User: The site on RuvA, a subunit of the Holliday junction branch migration complex, mixes greasy helical side chains with charged ones. How does a binder cover the first kind while accommodating the second? I have a 65-residue minibinder to start from.

Target: MIAFLSGHLVAIEWGERSSLTVEVQGIGYRVKAPARFLKQLPPIGEPVRVFTHLVVRETELVLYGFGSPAERDVFVELIKVSGVGPALGLALLNTFGLPELVQAVVTENVRLLSLTPGVGHKTAQRLALELKTKLAHWRQGLENADRPLAGGPPPAIREEVEMALLALGYSLQEIQAALQALPSQPRPTEEWLRDAITYLSRQP

Starting binder: SAEARAEDEAFARRFGRNHEPEMLRQMRELRAGGPGAREALEWLVEFLPMFIERMRAMKRRRAAQ

A model of the two together, with the target as the first chain:
């Protein structure tokens, strides 16, 4: 419903209620966010864009906010895992940030994931399994799709490029669009990355 | 292990110990499209393959355990 807010930073609240307030056309939106993201915000009064996910409960509406679409999308996947709610999802993204979290999941580093307060060994195992399963499912859907003579890297290089772009905070949809737009010529991973990042940086 | 620690130190020397804030700064420079965008792109292109190789090496070591 509310995918992002673009406005001016009005307030930051630290501690257990880690949040920011974004003013958009005279309306103040309070957004819960990882403390790691709050530390990266510009000074009060400056323009800010926050990628959001709305959680709807019977008696309240809560906006969760992130610095990128990928961070938001990963948060949504995290809270689908059994035993992981929004508070724990924020704790995971606060403890690691997106690149380190991706690294921990891809390497199935259960001990590292367990460093997050509230994440035990079994929850960390479910996180690694469920996130790899979601990513594998998305790749299978793409690989099995009816394909025109579109560009893109070979499968082994594709996986490497996808993981790198996810670590940069791009959504899986953005990554798939970028890779489909690129020529399929044999090239080093660095050239694929350069072209993909250039393509993605030009998108609105 | 001593090998893993040495690899971590080499990566940290090249890209910093706290690479996430630096990566995000470079992404902001790239998106802004100003005078630093070209340098930010080249930094990211150099950083990402090495970051991925570290992830693969860690996966191989965990599989061997």
């Amino acid at each position: 419903m509310i995918a992002f807010l673009s406005g001016h930073l009005v307030a930051i609240e630290w501690g257990e209620r880690s949040s920011l307030t974004v003013e958009v056309q005279g309306i103040g939106y309070r957004v819960k966010a990882p403390a790691r993201f709050l530390k990266q915000l510009p000074p009060i009064g400056e323009p800010v864009r926050v990628f959001t996910h709305l959680v709807v409960r019977e008696t309240e509406l809560v906006l969760y906010g992130f610095g990128s679409p990928a961070e938001r999308d990963v948060f949504v996947e995290l809270i689908k895992v059994s035993g992981v709610g929004p508070a724990l999802g924020l704790a995971l993204l606060n403890t690691f940030g997106l690149p380190e979290l991706v690294q921990a999941v891809v390497t199935e580093n259960v001990r590292l994931l367990s460093l997050t307060p509230g994440v035990g060994h079994k929850t960390a195992q479910r996180l690694a399994l469920e996130l790899k399963t979601k990513l594998a499912h998305w790749r299978q859907g793409l690989e099995n799709a009816d394909r025109p003579l579109a560009g893109g890297p070979p499968p082994a290089i594709r996986e490497e490029v996808e993981m790198a772009l996810l670590a940069l905070g791009y959504s899986l949809q953005e990554i798939q669009a970028a890779l489909q737009a690129l020529p399929s010529q044999p090239r080093p991973t660095e050239e694929w990355l350069r072209d993909a990042i250039t393509y993605l940086s030009r998108q609105p | 292990s001593a090998e893993a620690r040495a690899e971590d130190e080499a990566f940290a020397r090249r890209f910093g110990r706290n690479h996430e804030p630096e990566m995000l700064r470079q992404m902001r420079e790239l998106r802004a499209g100003g005078p630093g965008a070209r340098e930010a792109l080249e930094w990211l292109v150099e950083f990402l393959p090495m970051f991925i190789e570290r992830m693969r090496a860690m996966k191989r070591r965990r599989a061997a355990q």

Expert: In general, nonpolar groups need a close fit, while charges need water or an opposite charge nearby. All structures and outcomes here come from computational predictions of the interface, not from measurements.

User: With P49→A, would the binder hold the target more firmly?

Expert: Yes, far more firmly, the predictions say. The starting binder has no reliable placement, whereas this one settles with A49, in helix 2, against target E190. Proline lacks a backbone NH and distorts helices, so removing it plausibly repairs the binding helix. The mutation is kept.

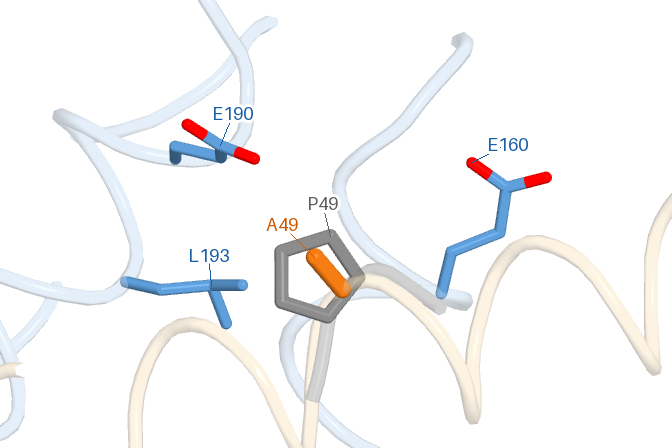
P49→A near target E160, E190 and L193, with the old side chain gray, the new one orange and target residues blue. Dashes in these pictures mark polar contacts in a single prediction; only those that persist from model to model count as bonds in the text.

User: Does R54→I with M55→L make a weaker or stronger partner?

Expert: Slightly stronger, as modelled. In helix 2, R54 hydrogen-bonds to target Q103, while I54 has no lasting contact. M55 touches target Q103, V106, E160 and M163, and L55 retains only M163. The binder shifts, and its R5 gains a salt bridge to target E162. Neither mutation can be credited alone, and both carry forward.

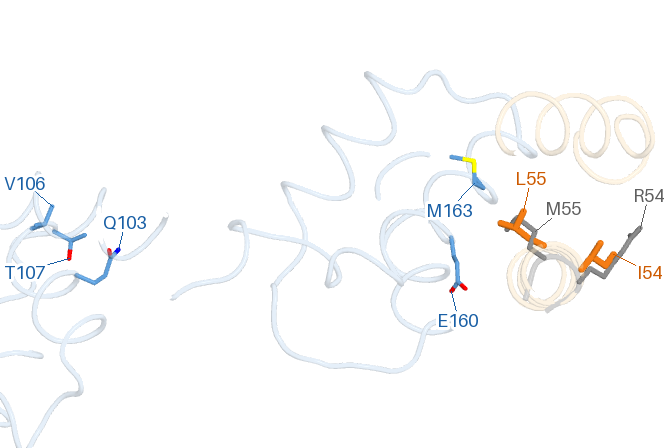
R54→I and M55→L with target Q103, V106, T107, E160 and M163.

User: Can you tell me whether M27→Q with L55→M damages the interface?

Expert: No, binding is predicted to hold. M27, in helix 1, lies against target L168 and Y170. Glutamine leaves Y170 but stays on L168 and hydrogen-bonds to its backbone, perhaps an even trade. Binder M55 only grazes target M163. Neither mutation is kept.

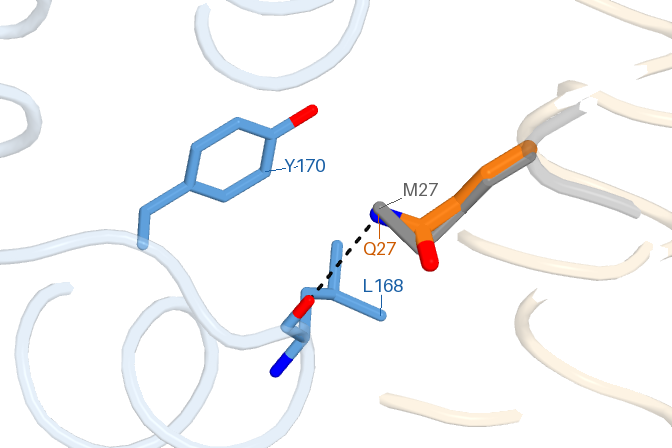
M27→Q beside target L168 and Y170.

User: Do A12→E and V45→Q make this a weaker binder?

Expert: Yes, far weaker in the prediction. A12 in helix 1 rests on target M163, and V45 in helix 2 on target E190 and R194. With both replaced, the binder cannot be placed with confidence. Larger polar groups may fit these spots poorly, though either could be responsible. Both are dropped.

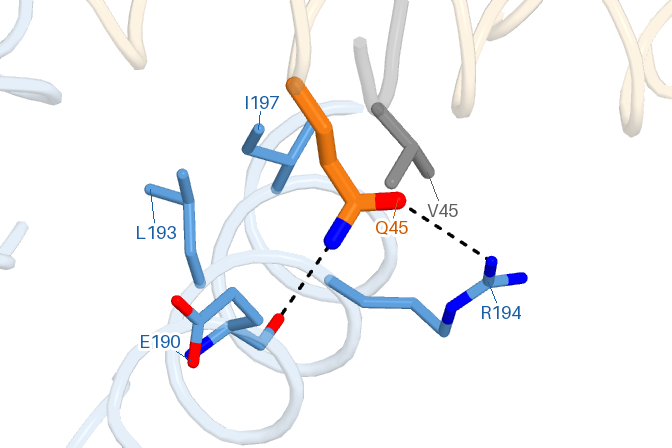
V45→Q near target E190, L193, R194 and I197, with the old binder overlaid on the new pose.

User: I'm thinking about M27→Q alone. Worth it?

Expert: Not for binding; no change is expected. Glutamine again hydrogen-bonds to the backbone of target L168, which may offset the lost methionine packing on L168 and Y170. The binder keeps M27.

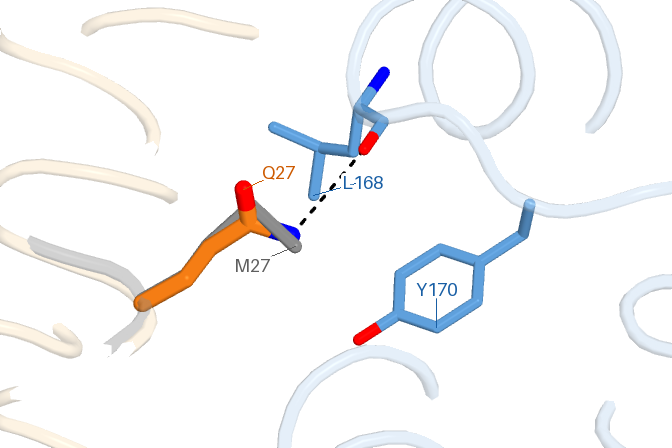
M27→Q with target L168 and Y170.

User: Would R5→A with E9→L give a firmer hold?

Expert: No, a far looser one is predicted. In helix 1, R5 gives up its salt bridge to target E162, and alanine merely brushes M163. E9 lies against target M163 and L166, but leucine meets only L166. The lost charge pair is a plausible cause, although this round does not isolate it. Both are discarded.

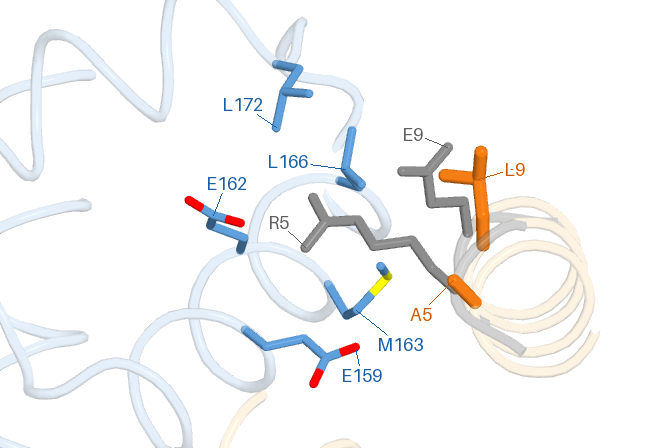
R5→A and E9→L with target E159, E162, M163, L166 and L172.

User: Is the variant with M23→V and R56→N weaker or stronger?

Expert: Apparently neither, as computed. In helix 1, V23 keeps methionine's contact with target L168 but loses A167. In helix 2, N56 replaces arginine's salt bridge to target E160 with a hydrogen bond. New packing by binder F47 and L48 may compensate. The best design so far stands.

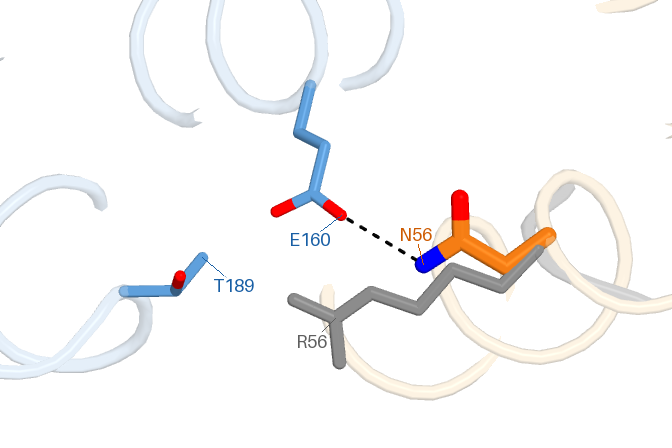
R56→N near target E160 and T189.

User: Does M27→Q with L48→A weaken the binder?

Expert: Yes, predicted binding is weaker. L48, in helix 2, spans target A164, L168 and L193, while alanine reaches only L193, and the binder moves. Q27 still bonds to the target's L168 backbone. Since M27→Q alone is neutral, the loss of leucine's nonpolar bulk is the likelier cause. Neither is retained.

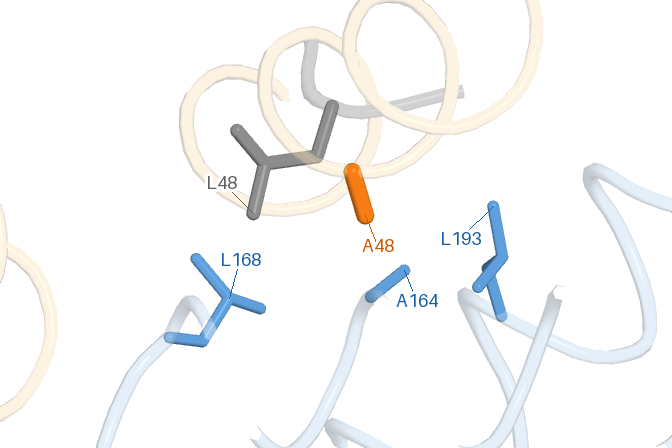
L48→A near target A164, L168 and L193, with the old binder overlaid on the new pose.

User: Is E42→F worth making?

Expert: Not for binding, which is expected to stay level. E42, in helix 2, forms a salt bridge with target R194, whereas phenylalanine finds no steady partner. Binder F47 and L48 gain contacts with target L168 and I197 respectively, possibly balancing the loss. E42 stays.

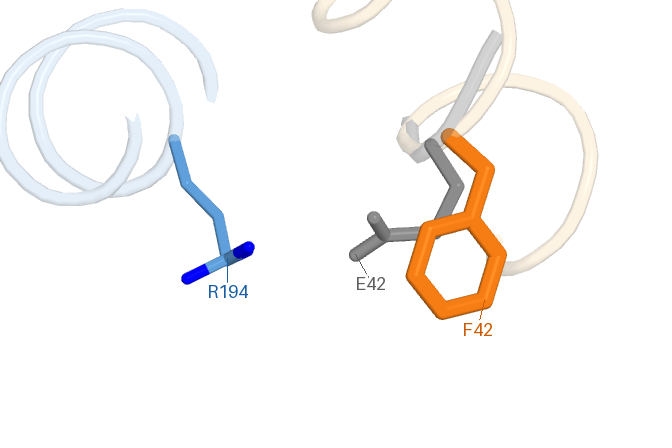
E42→F beside target R194.

User: Would A49→L make the binder hold on more firmly?

Expert: Yes, more firmly in the model. In the best design so far, A49 only skims target E190 and L193, while leucine packs against both. The pose adjusts, bringing binder F47 onto target L168 and binder L48 onto target I197. The longer side chain probably fills space that alanine leaves open. L49 carries forward.

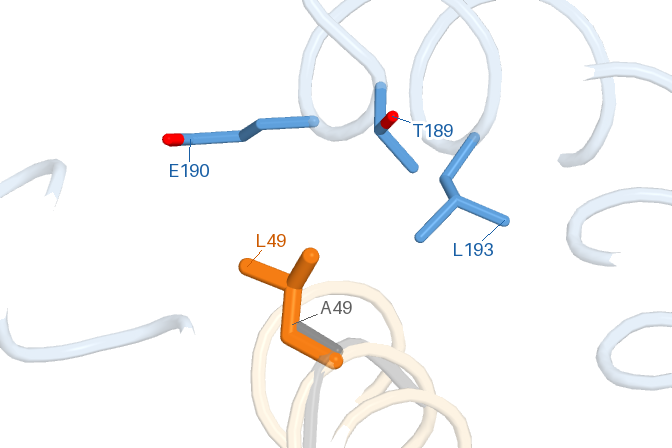
A49→L near target T189, E190 and L193, with the old binder overlaid on the new pose.

User: Is the R31→S variant a weaker or stronger partner?

Expert: Neither, by prediction. R31, in helix 1, hydrogen-bonds to the backbone of target S201 and Q203, while serine hardly reaches S201. Those bonds may add little because water competes for them. The mutation is not adopted.

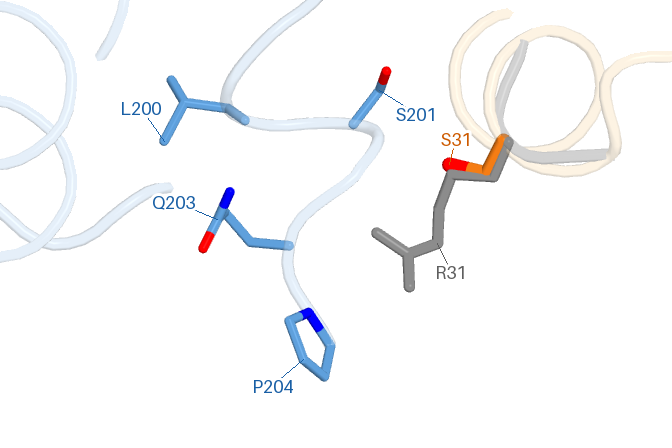
R31→S with target L200, S201, Q203 and P204.

User: Does E39→Q damage the interface?

Expert: No, modelled binding likely holds. Neither side chain at this helix 2 position contacts the target steadily, which may explain the tolerance, although the pose does shift. E39 remains.

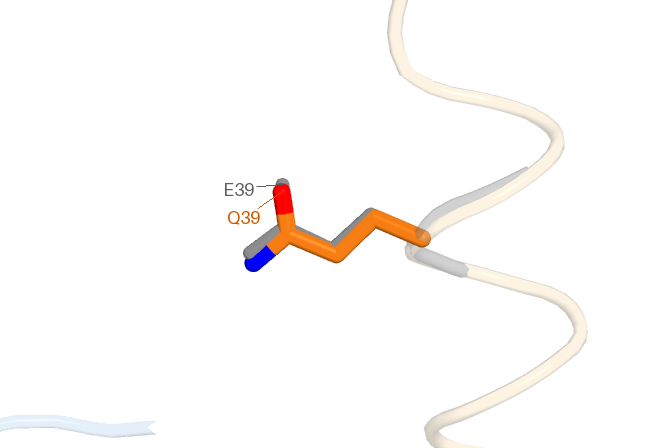
E39→Q with the old binder overlaid on the new pose and no target residue near enough to draw.

User: Do R5→L and M27→W make the binder weaker?

Expert: Yes, it is predicted to be weaker. Binder R5 now pairs with target E159 and E162, and leucine exchanges those salt bridges for contact with M163. W27 keeps target Y170 but leaves L168 for L200 and S201. The binder shifts, and its F47 and L48 also come off L168. Lost charge, added bulk or both could be responsible, and neither mutation is kept.

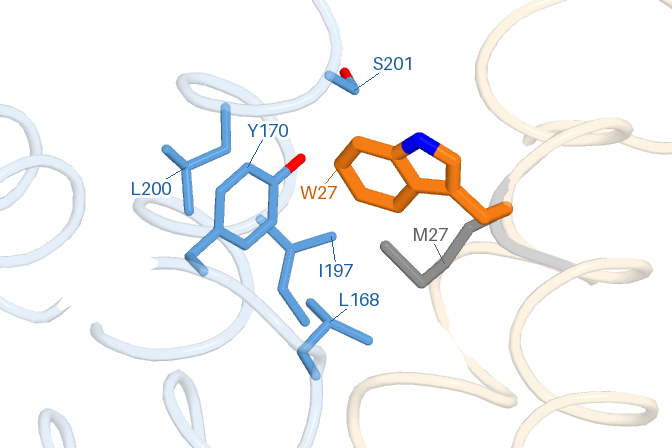
M27→W near target L168, Y170, I197, L200 and S201, with the old binder overlaid on the new pose.

User: What about M58→Q? Worth it?

Expert: Not for binding; no change is predicted. Neither methionine nor glutamine engages the target consistently from this spot in helix 2. The binder keeps M58.

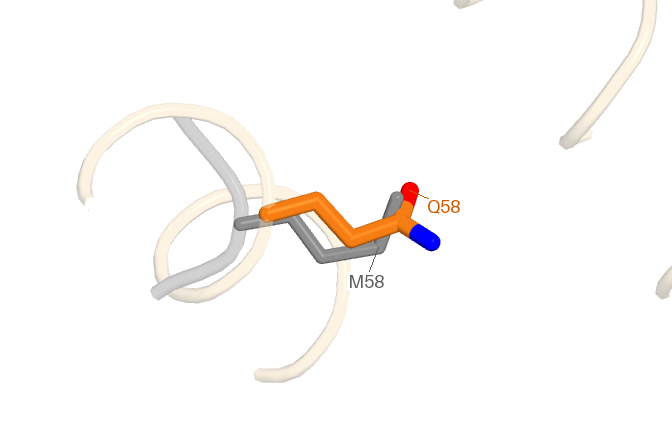
M58→Q, with no target residue near enough to draw.

User: With M23→W, would the hold be firmer?

Expert: No, it is computed to be far less firm. M23 sits on target L168. Tryptophan touches both L168 and P99, but the binder moves, losing its R5 salt bridge to target E162 and its E9 packing on M163 and L166. Valine is tolerated here in an earlier paired round, so excess size seems the problem. M23 stays.

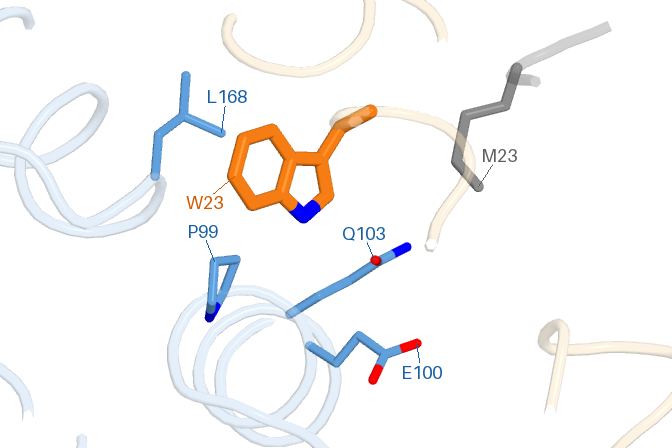
M23→W near target P99, E100, Q103 and L168, with the old binder overlaid on the new pose.

User: Is the D8→N variant weaker or stronger?

Expert: Much weaker, it appears from the model. D8, in helix 1, sits near the like-charged target E159, so neutralizing it might seem helpful. Instead N8 hydrogen-bonds to target Q103 in a shifted pose, with binder R5 parted from target E162 and binder E9 from M163 and L166. The contacts do not explain why so small a change moves the binder. D8 is retained.

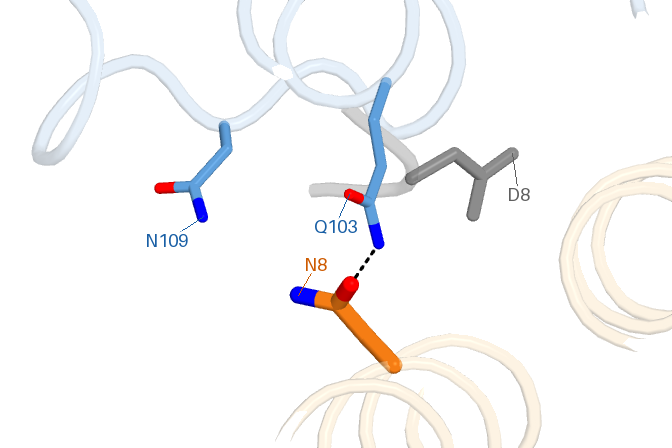
D8→N near target Q103 and N109, with the old binder overlaid on the new pose.

User: Would M27→Q with F51→Q harm the interface?

Expert: Yes, binding is expected to suffer. F51, in helix 2, covers target M163 and A164, whereas Q51 meets target L115 as the binder relocates. Q27 makes its usual bond to the target's L168 backbone. Its earlier neutrality points to the missing phenyl ring as the cause. Both are set aside.

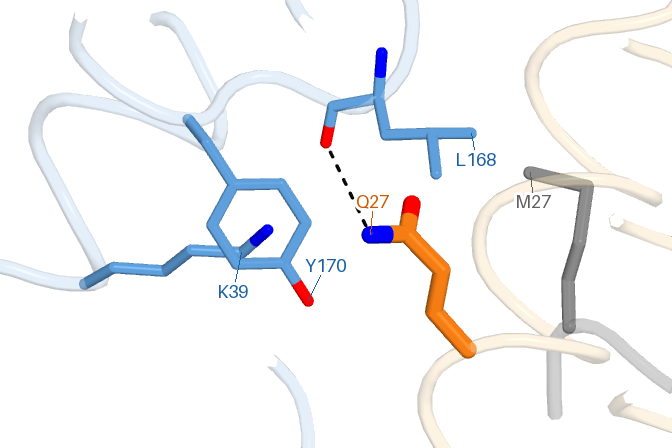
M27→Q near target K39, L168 and Y170, with the old binder overlaid on the new pose.

User: Does F51→Y weaken the binder?

Expert: Yes, greatly, according to the prediction. Tyrosine still covers target M163 and A164, though binder R31 loses contacts with target S201 and Q203, and binder V45 leaves target E190. Burying a hydroxyl may be costly, but the contacts do not account for so large a drop. F51 stays.

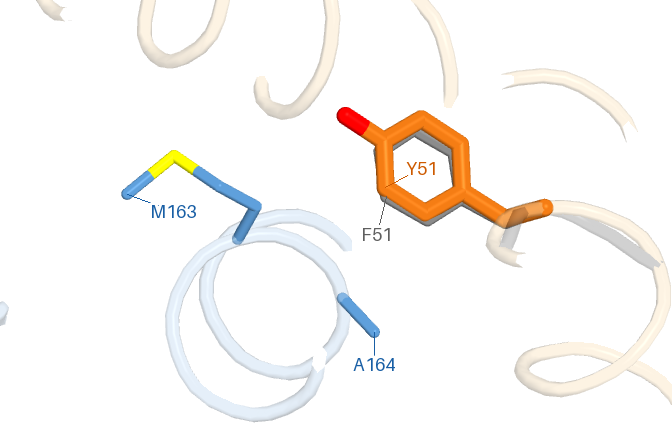
F51→Y against target M163 and A164.

User: I'm considering F51→W. Worth it?

Expert: Probably not; binding is predicted to fall steeply. Tryptophan hydrogen-bonds to the backbone of target M163 and lies on A164 and A167. The pose changes, pulling binder F47 off target L168 and binder L48 off target I197. The larger ring may disturb the packing around it, and it is not kept.

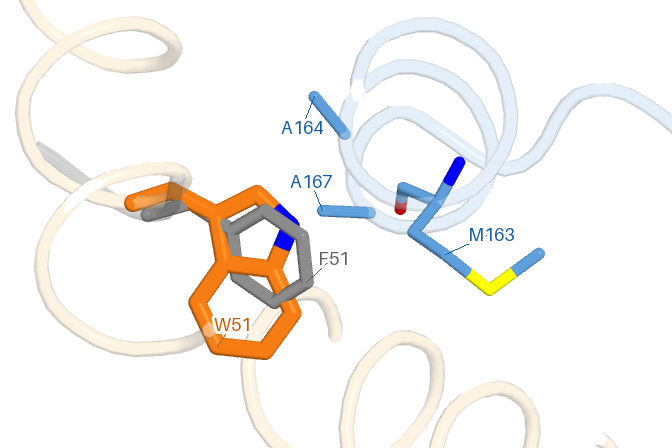
F51→W near target M163, A164 and A167, with the old binder overlaid on the new pose.

User: Which design comes out best overall?

Expert: The one carrying P49→L, reached through alanine, along with R54→I and M55→L. It has a confidently modelled interface and is predicted to bind far better than the start.

Final binder: SAEARAEDEAFARRFGRNHEPEMLRQMRELRAGGPGAREALEWLVEFLLMFIEILRAMKRRRAAQ

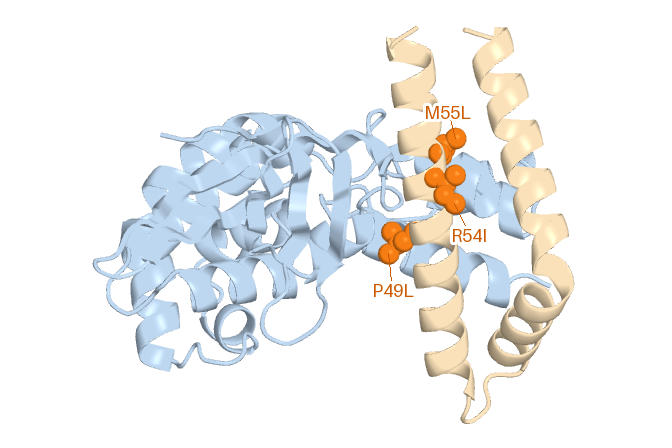
The whole final complex, with the target pale blue, the binder pale orange and side chains that differ from the start as orange spheres.

User: So what does this target want from a binder?

Expert: The predictions favor a nonpolar face on helix 2, with binder V45, F47, L48, L49, F51, I52 and L55 covering the target's surface around M163, A164, L168, E190, L193 and I197. Position 49 does best with leucine, ahead of alanine and far ahead of proline. Position 48 appears to need leucine's bulk, and at 51 phenylalanine beats every replacement tried.

Around that core, binder R5, R56 and K59 pair with the target's acidic E159, E160 and E162. Keeping R5 looks prudent, since both variants lacking it fare worse, though each carries another mutation. Binder positions 31, 39, 42 and 58 tolerate the substitutions tried, and 27 accepts methionine or glutamine.

The predictions disfavor tryptophan at binder position 23, polar replacements at 12 and 45 together, and asparagine at 8, even though it removes an apparent charge repulsion.